User: The target is protein S100 from Percomorphaceae: MTQLESCMESLIVIFHQYAKDDGDKKTLTKKDLKKLLESELPNFLKAQNNPKTVDFIMNDLDSNKDDKLDFEEFLPLIAGISLACEKCYNASQRKGKK

The starting binder is an antibody Fv: VH: QVQLVQSGAEVKKPGSSVKVSCKASGDTSNIHGLSWVRQAPGQGLEWMGGINLIFDTANYAPKFQDTVTITADKSTNTVYMEMRSLRSEDTAVYYCASRSYDSDTGQIDEPWGQGTLVTVSS VL: QSALTQPASVSGSPGQSITISCTGTSSDPKLLNRLSWYQQHPGKAPKLMIFDVSRRPSGVSNRFSGSKSGNTASLTISGLQVEDEADYYCSSYGGLNGPDVFGGGTKLTVL

Where does it sit?

Model: All structures and outcomes here are computed predictions, not measurements, and numbering is sequential along each chain. Heavy-chain CDR-H2 covers a hydrophobic helical patch including target F44, F56, I57 and L77. The light-chain loops meet a polar stretch around target D60, S63 and K65.

User: Summarise the binding consequence of heavy-chain Y101T.

Model: Reduced binding is predicted. In CDR-H3, Y101 rests against target F56 and N59, which threonine is probably too short to reach. The mutant cannot be placed reliably, so its contacts are unknown.

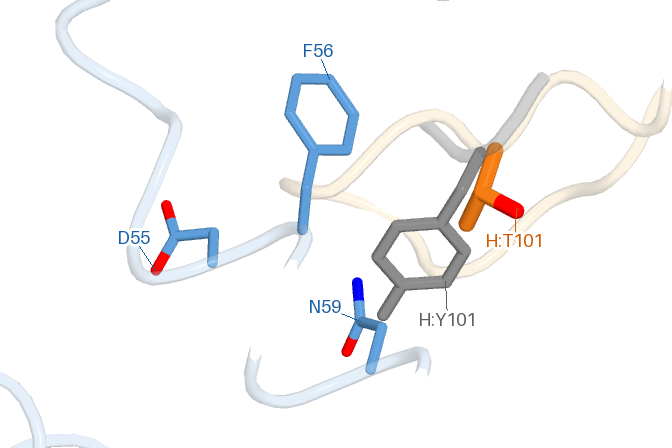
Heavy-chain Y101T near target D55, F56 and N59, with the old side chain gray, the new one orange and target residues blue. These views use one predicted model apiece and draw its polar contacts as dashes; the text follows the consensus of the predictions, so the two can differ.

User: What consequence do heavy-chain Y101H and light-chain L96N have together?

Model: Predicted binding becomes weaker. Besides replacing the tyrosine, this puts a polar residue in CDR-L3, where L96 touches target D60 and hydrogen-bonds to it through its own backbone. No dependable pose emerges, and either substitution could be responsible.

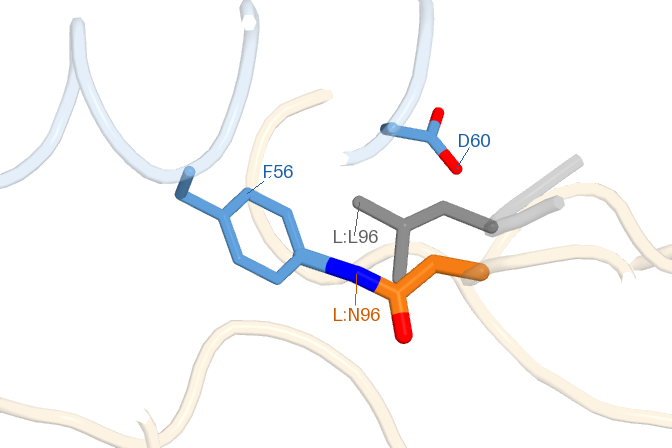
Light-chain L96N beside target F56 and D60.

User: What's the verdict on heavy-chain T57L?

Model: Neutral: predicted binding is about unchanged. Either side chain at this CDR-H2 position lies against target L83, so leucine finds no new partner, while heavy-chain I54 loses contact with target I57. Threonine stays.

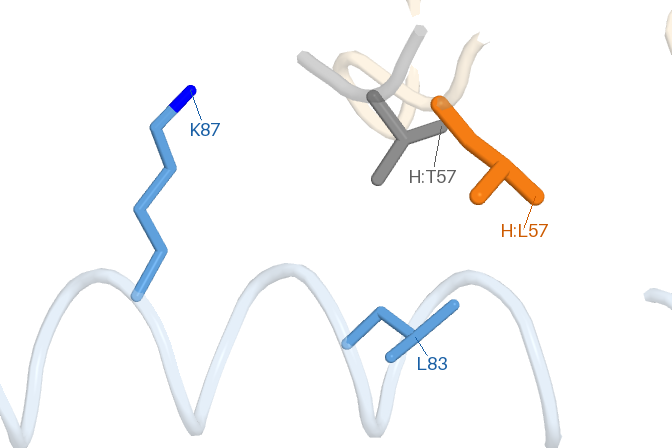
Heavy-chain T57L with target L83 and K87.

User: Summarise the effect of light-chain D52F with L96I.

Model: Reduced binding is expected. D52 in CDR-L2 forms a salt bridge with target K65, which phenylalanine cannot do. That is a plausible cost, but the leucine beside target D60 changes too, and the mutant's placement is uncertain.

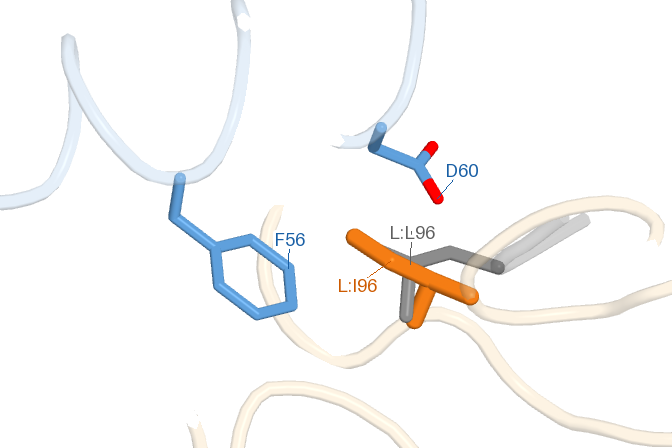
Light-chain L96I near target F56 and D60.

User: What does light-chain L96F do to binding?

Model: Predicted binding is essentially unchanged. Phenylalanine keeps the contacts with target D60 and reaches target L61 and P76. The extra packing brings no evident benefit, so the starting design stands.

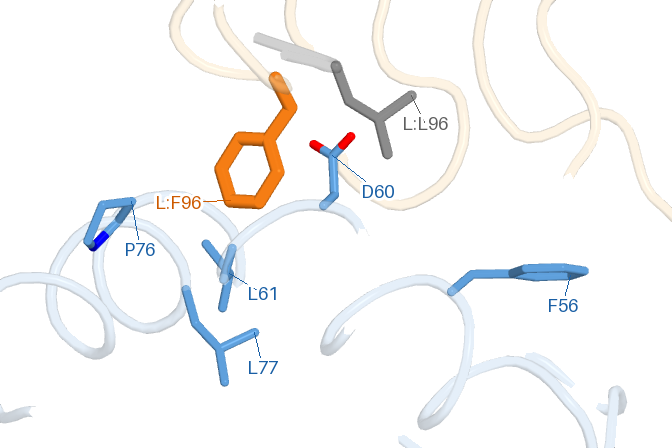
Light-chain L96F among target F56, D60, L61, P76 and L77.

User: What's the verdict on light-chain D52E?

Model: Favourable: predicted binding improves. Glutamate preserves the salt bridge with target K65 and also lies against that lysine. Its extra methylene may let the charges meet more comfortably. This becomes the best design so far.

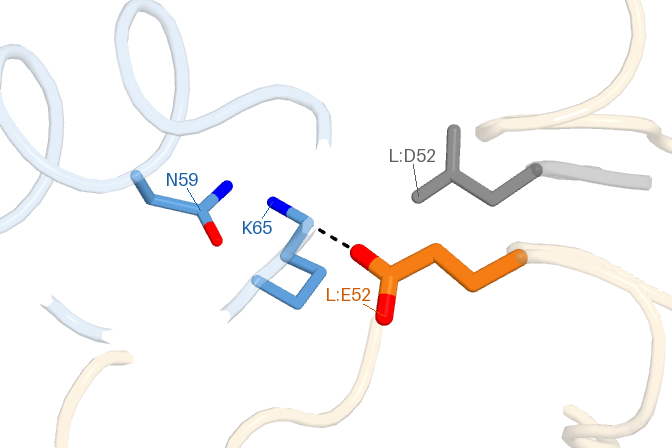
Light-chain D52E with target N59 and K65.

User: Summarise the consequence of adding heavy-chain I54Y.

Model: Enhanced binding is predicted. In the best design so far, this CDR-H2 isoleucine touches target I57. Tyrosine contacts target F56, I57 and D60 and hydrogen-bonds to D60, so a ring with a polar tip seems to suit the edge of the hydrophobic patch.

Elsewhere, target K52 trades its salt bridge with heavy-chain D104 for hydrogen bonds with heavy-chain S29 and N30, and light-chain L96 leaves target D60. I54Y is carried forward with D52E.

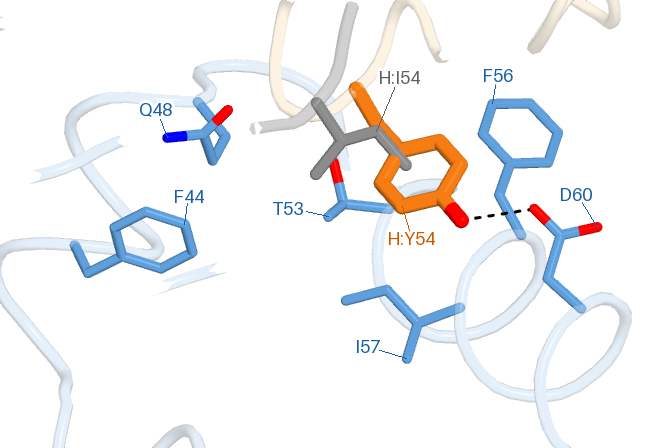
Heavy-chain I54Y among target F44, Q48, T53, F56, I57 and D60.

User: What consequence do heavy-chain F55Y and light-chain N33V have?

Model: Predicted binding becomes much weaker. Heavy-chain F55 nestles among target F44, I57, L77, G80 and I81, and tyrosine keeps all but I57. Light-chain N33 only grazes target S63 and N64, whereas valine presses against N64 and K65. The heavy-chain hydrogen bonds from S29, N30 and Y54 disappear. A hydroxyl may be unwelcome in the hydrophobic patch, but the valine could also be responsible.

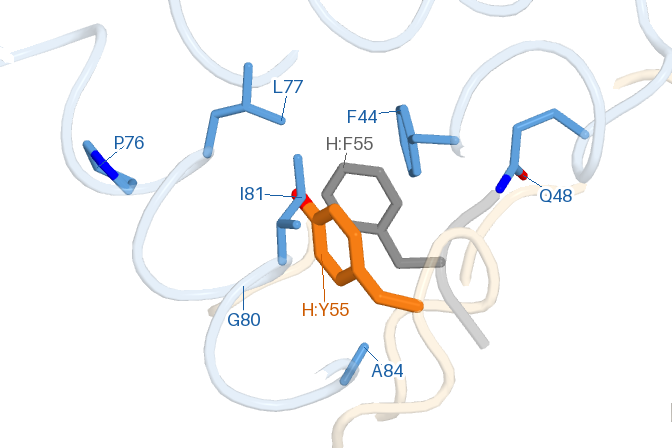
Heavy-chain F55Y with target F44, L77, G80, I81 and their neighbours.

User: What's the verdict on light-chain R34K?

Model: Unfavourable, with weaker predicted binding. This CDR-L1 arginine hydrogen-bonds to the target backbone at N59 and D60 and leans on target S63. Lysine retains only the N59 bond and puts its positive charge near target K65. Arginine's branched head probably supplies something that charge alone cannot.

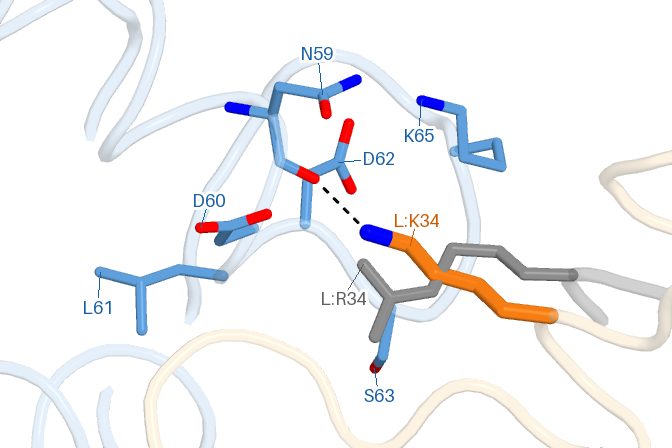
Light-chain R34K beside target N59, D60, S63 and K65.

User: Summarise the binding consequence of heavy-chain S29Y.

Model: Reduced binding is predicted. The CDR-H1 serine hydrogen-bonds to target K52. Tyrosine lies against that lysine instead, with its backbone bonding to target N50, which apparently does not make up for the lost bond.

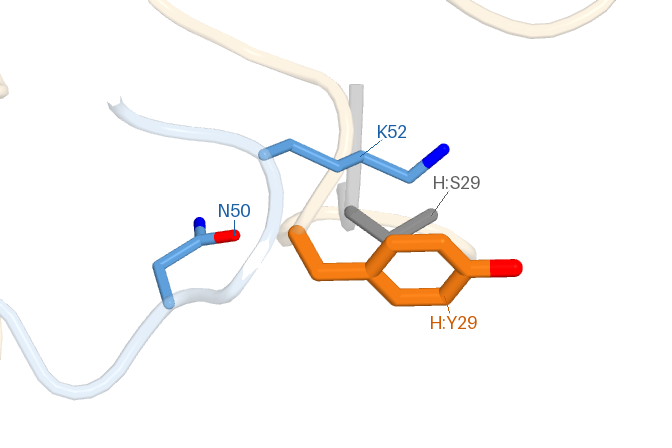
Heavy-chain S29Y with target N50 and K52.

User: What happens with heavy-chain L53N and light-chain E52D?

Model: Modelled binding becomes weaker. Neither residue at heavy-chain position 53 consistently touches the target, and aspartate keeps both the packing and the salt bridge with target K65, so direct contacts do not explain it. Elsewhere, heavy-chain T57 leaves target L83, and light-chain R34 loses its bond to target D60. The result fits the earlier preference for glutamate, though L53N may contribute.

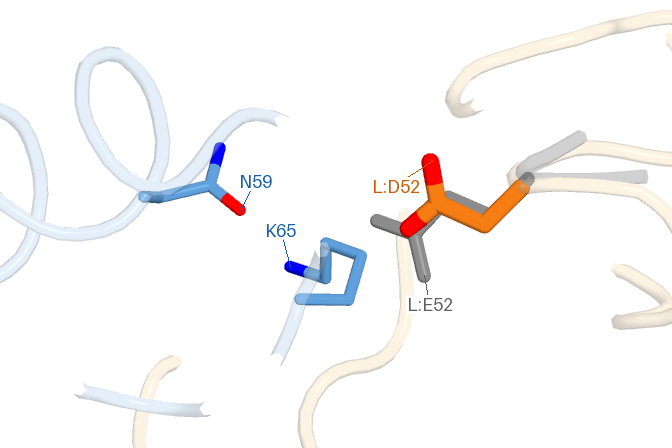
Light-chain E52D near target N59 and K65.

User: What's the verdict on heavy-chain Y54N with S103R?

Model: Strongly unfavourable, with much weaker predicted binding. Asparagine lacks the ring that covers target F56 and I57, while bulky arginine replaces a CDR-H3 serine hydrogen-bonded to target D55. Either could disrupt the fit, and there is no trustworthy pose to inspect.

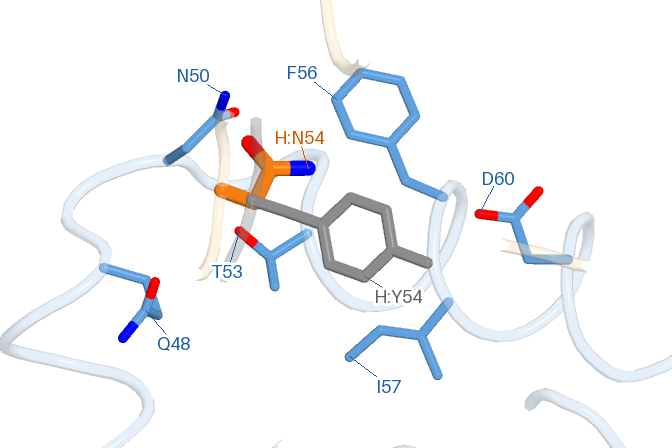
Heavy-chain Y54N overlaid on the earlier design's pose, near target F56, I57 and D60.

User: Summarise the effect of light-chain R34Q.

Model: Greatly reduced binding is predicted. Glutamine touches target K65 but loses arginine's bonds to the target backbone at N59 and D60. Light-chain Y93 also stops packing against target D60, and heavy-chain S29 loses its bond to target K52. Taken with R34K, this suggests that arginine's hold on the backbone anchors the interface.

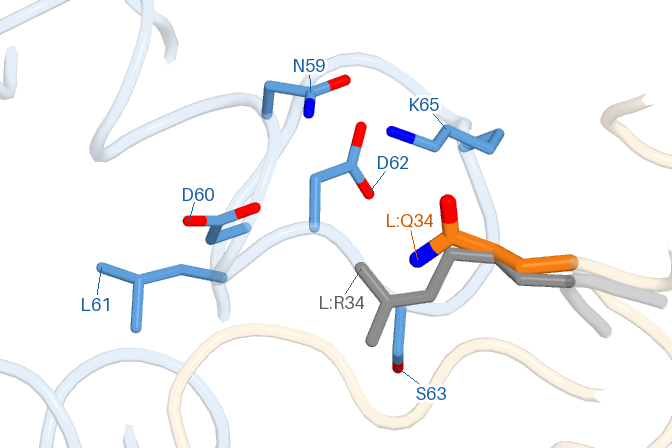
Light-chain R34Q alongside target N59, D60, S63 and K65.

User: What consequence do heavy-chain I31Q and F55L have?

Model: Predicted binding becomes stronger. Heavy-chain position 31 only brushes target F56, before and after. Leucine at 55 keeps target F44 and G80 but gives up I57, L77 and I81. Meanwhile, light-chain L96 shifts from target P76 to L77, and light-chain N97 hydrogen-bonds to the backbone of target P76.

The smaller leucine may let CDR-L3 settle against that helix, although neither substitution is tested alone. Both join the best design so far.

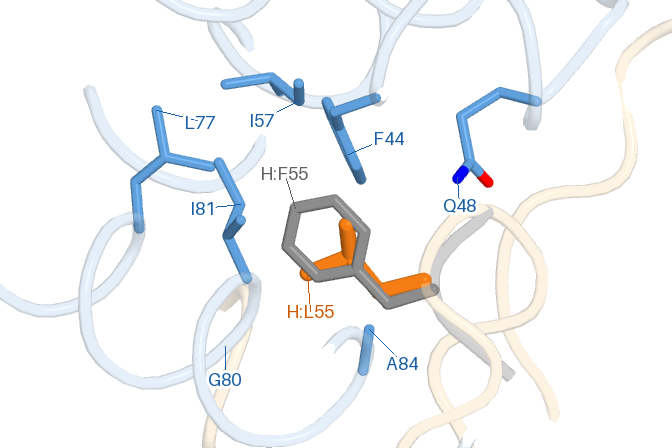
Heavy-chain F55L among target F44, I57, L77, G80 and I81.

User: What's the verdict on heavy-chain L55Y with Y101M?

Model: Unfavourable, with far weaker predicted binding. L55 sits against target F44 and G80, and Y101 against target N59, but their replacements cannot be located with confidence. Tyrosine at 55 again accompanies a large drop, and again a second substitution clouds the cause.

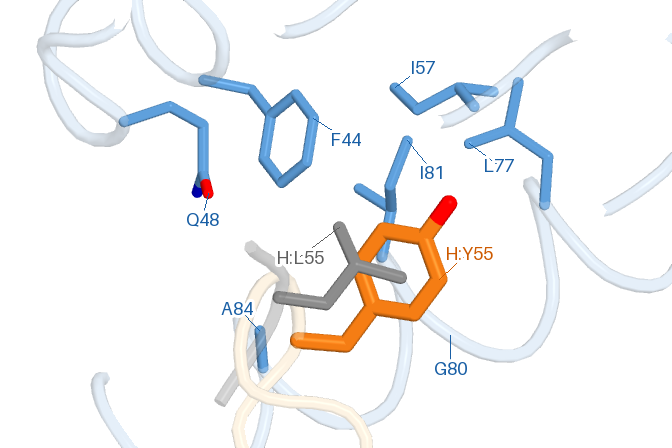
Heavy-chain L55Y near target F44, I57, L77, G80 and I81.

User: Which design comes out best overall?

Model: The one carrying heavy-chain I31Q, I54Y and F55L with light-chain D52E: VH: QVQLVQSGAEVKKPGSSVKVSCKASGDTSNQHGLSWVRQAPGQGLEWMGGINLYLDTANYAPKFQDTVTITADKSTNTVYMEMRSLRSEDTAVYYCASRSYDSDTGQIDEPWGQGTLVTVSS VL: QSALTQPASVSGSPGQSITISCTGTSSDPKLLNRLSWYQQHPGKAPKLMIFEVSRRPSGVSNRFSGSKSGNTASLTISGLQVEDEADYYCSSYGGLNGPDVFGGGTKLTVL

It is predicted to bind far better than the start, with moderate confidence in the modelled interface.

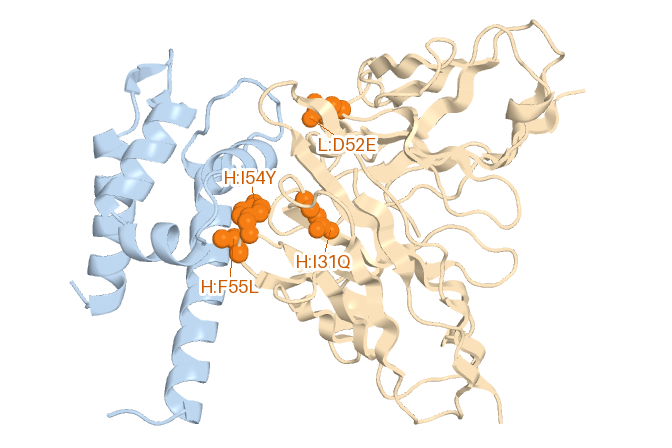
The final complex, with the target pale blue, the binder pale orange and side chains that differ from the start as orange spheres.

User: What does this target want from a binder?

Model: On the heavy chain, the predictions favour tyrosine at 54, covering target F56 and I57 while bonding to D60, and leucine at 55 against target F44 and G80, at least when paired with glutamine at 31. They also favour keeping a small hydrogen-bonding serine at 29 for target K52 and tyrosine at 101 beside target N59.

On the light chain, they favour arginine at 34 for the target backbone at N59 and D60, and the longer acid, glutamate, at 52 for target K65.

Extra hydrophobic bulk at heavy-chain 57 or light-chain 96 brings no predicted gain. Avoid lysine or glutamine at light-chain 34, tyrosine at heavy-chain 29 and threonine at heavy-chain 101. Tyrosine at heavy-chain 55 also looks risky, though that evidence comes only from paired substitutions.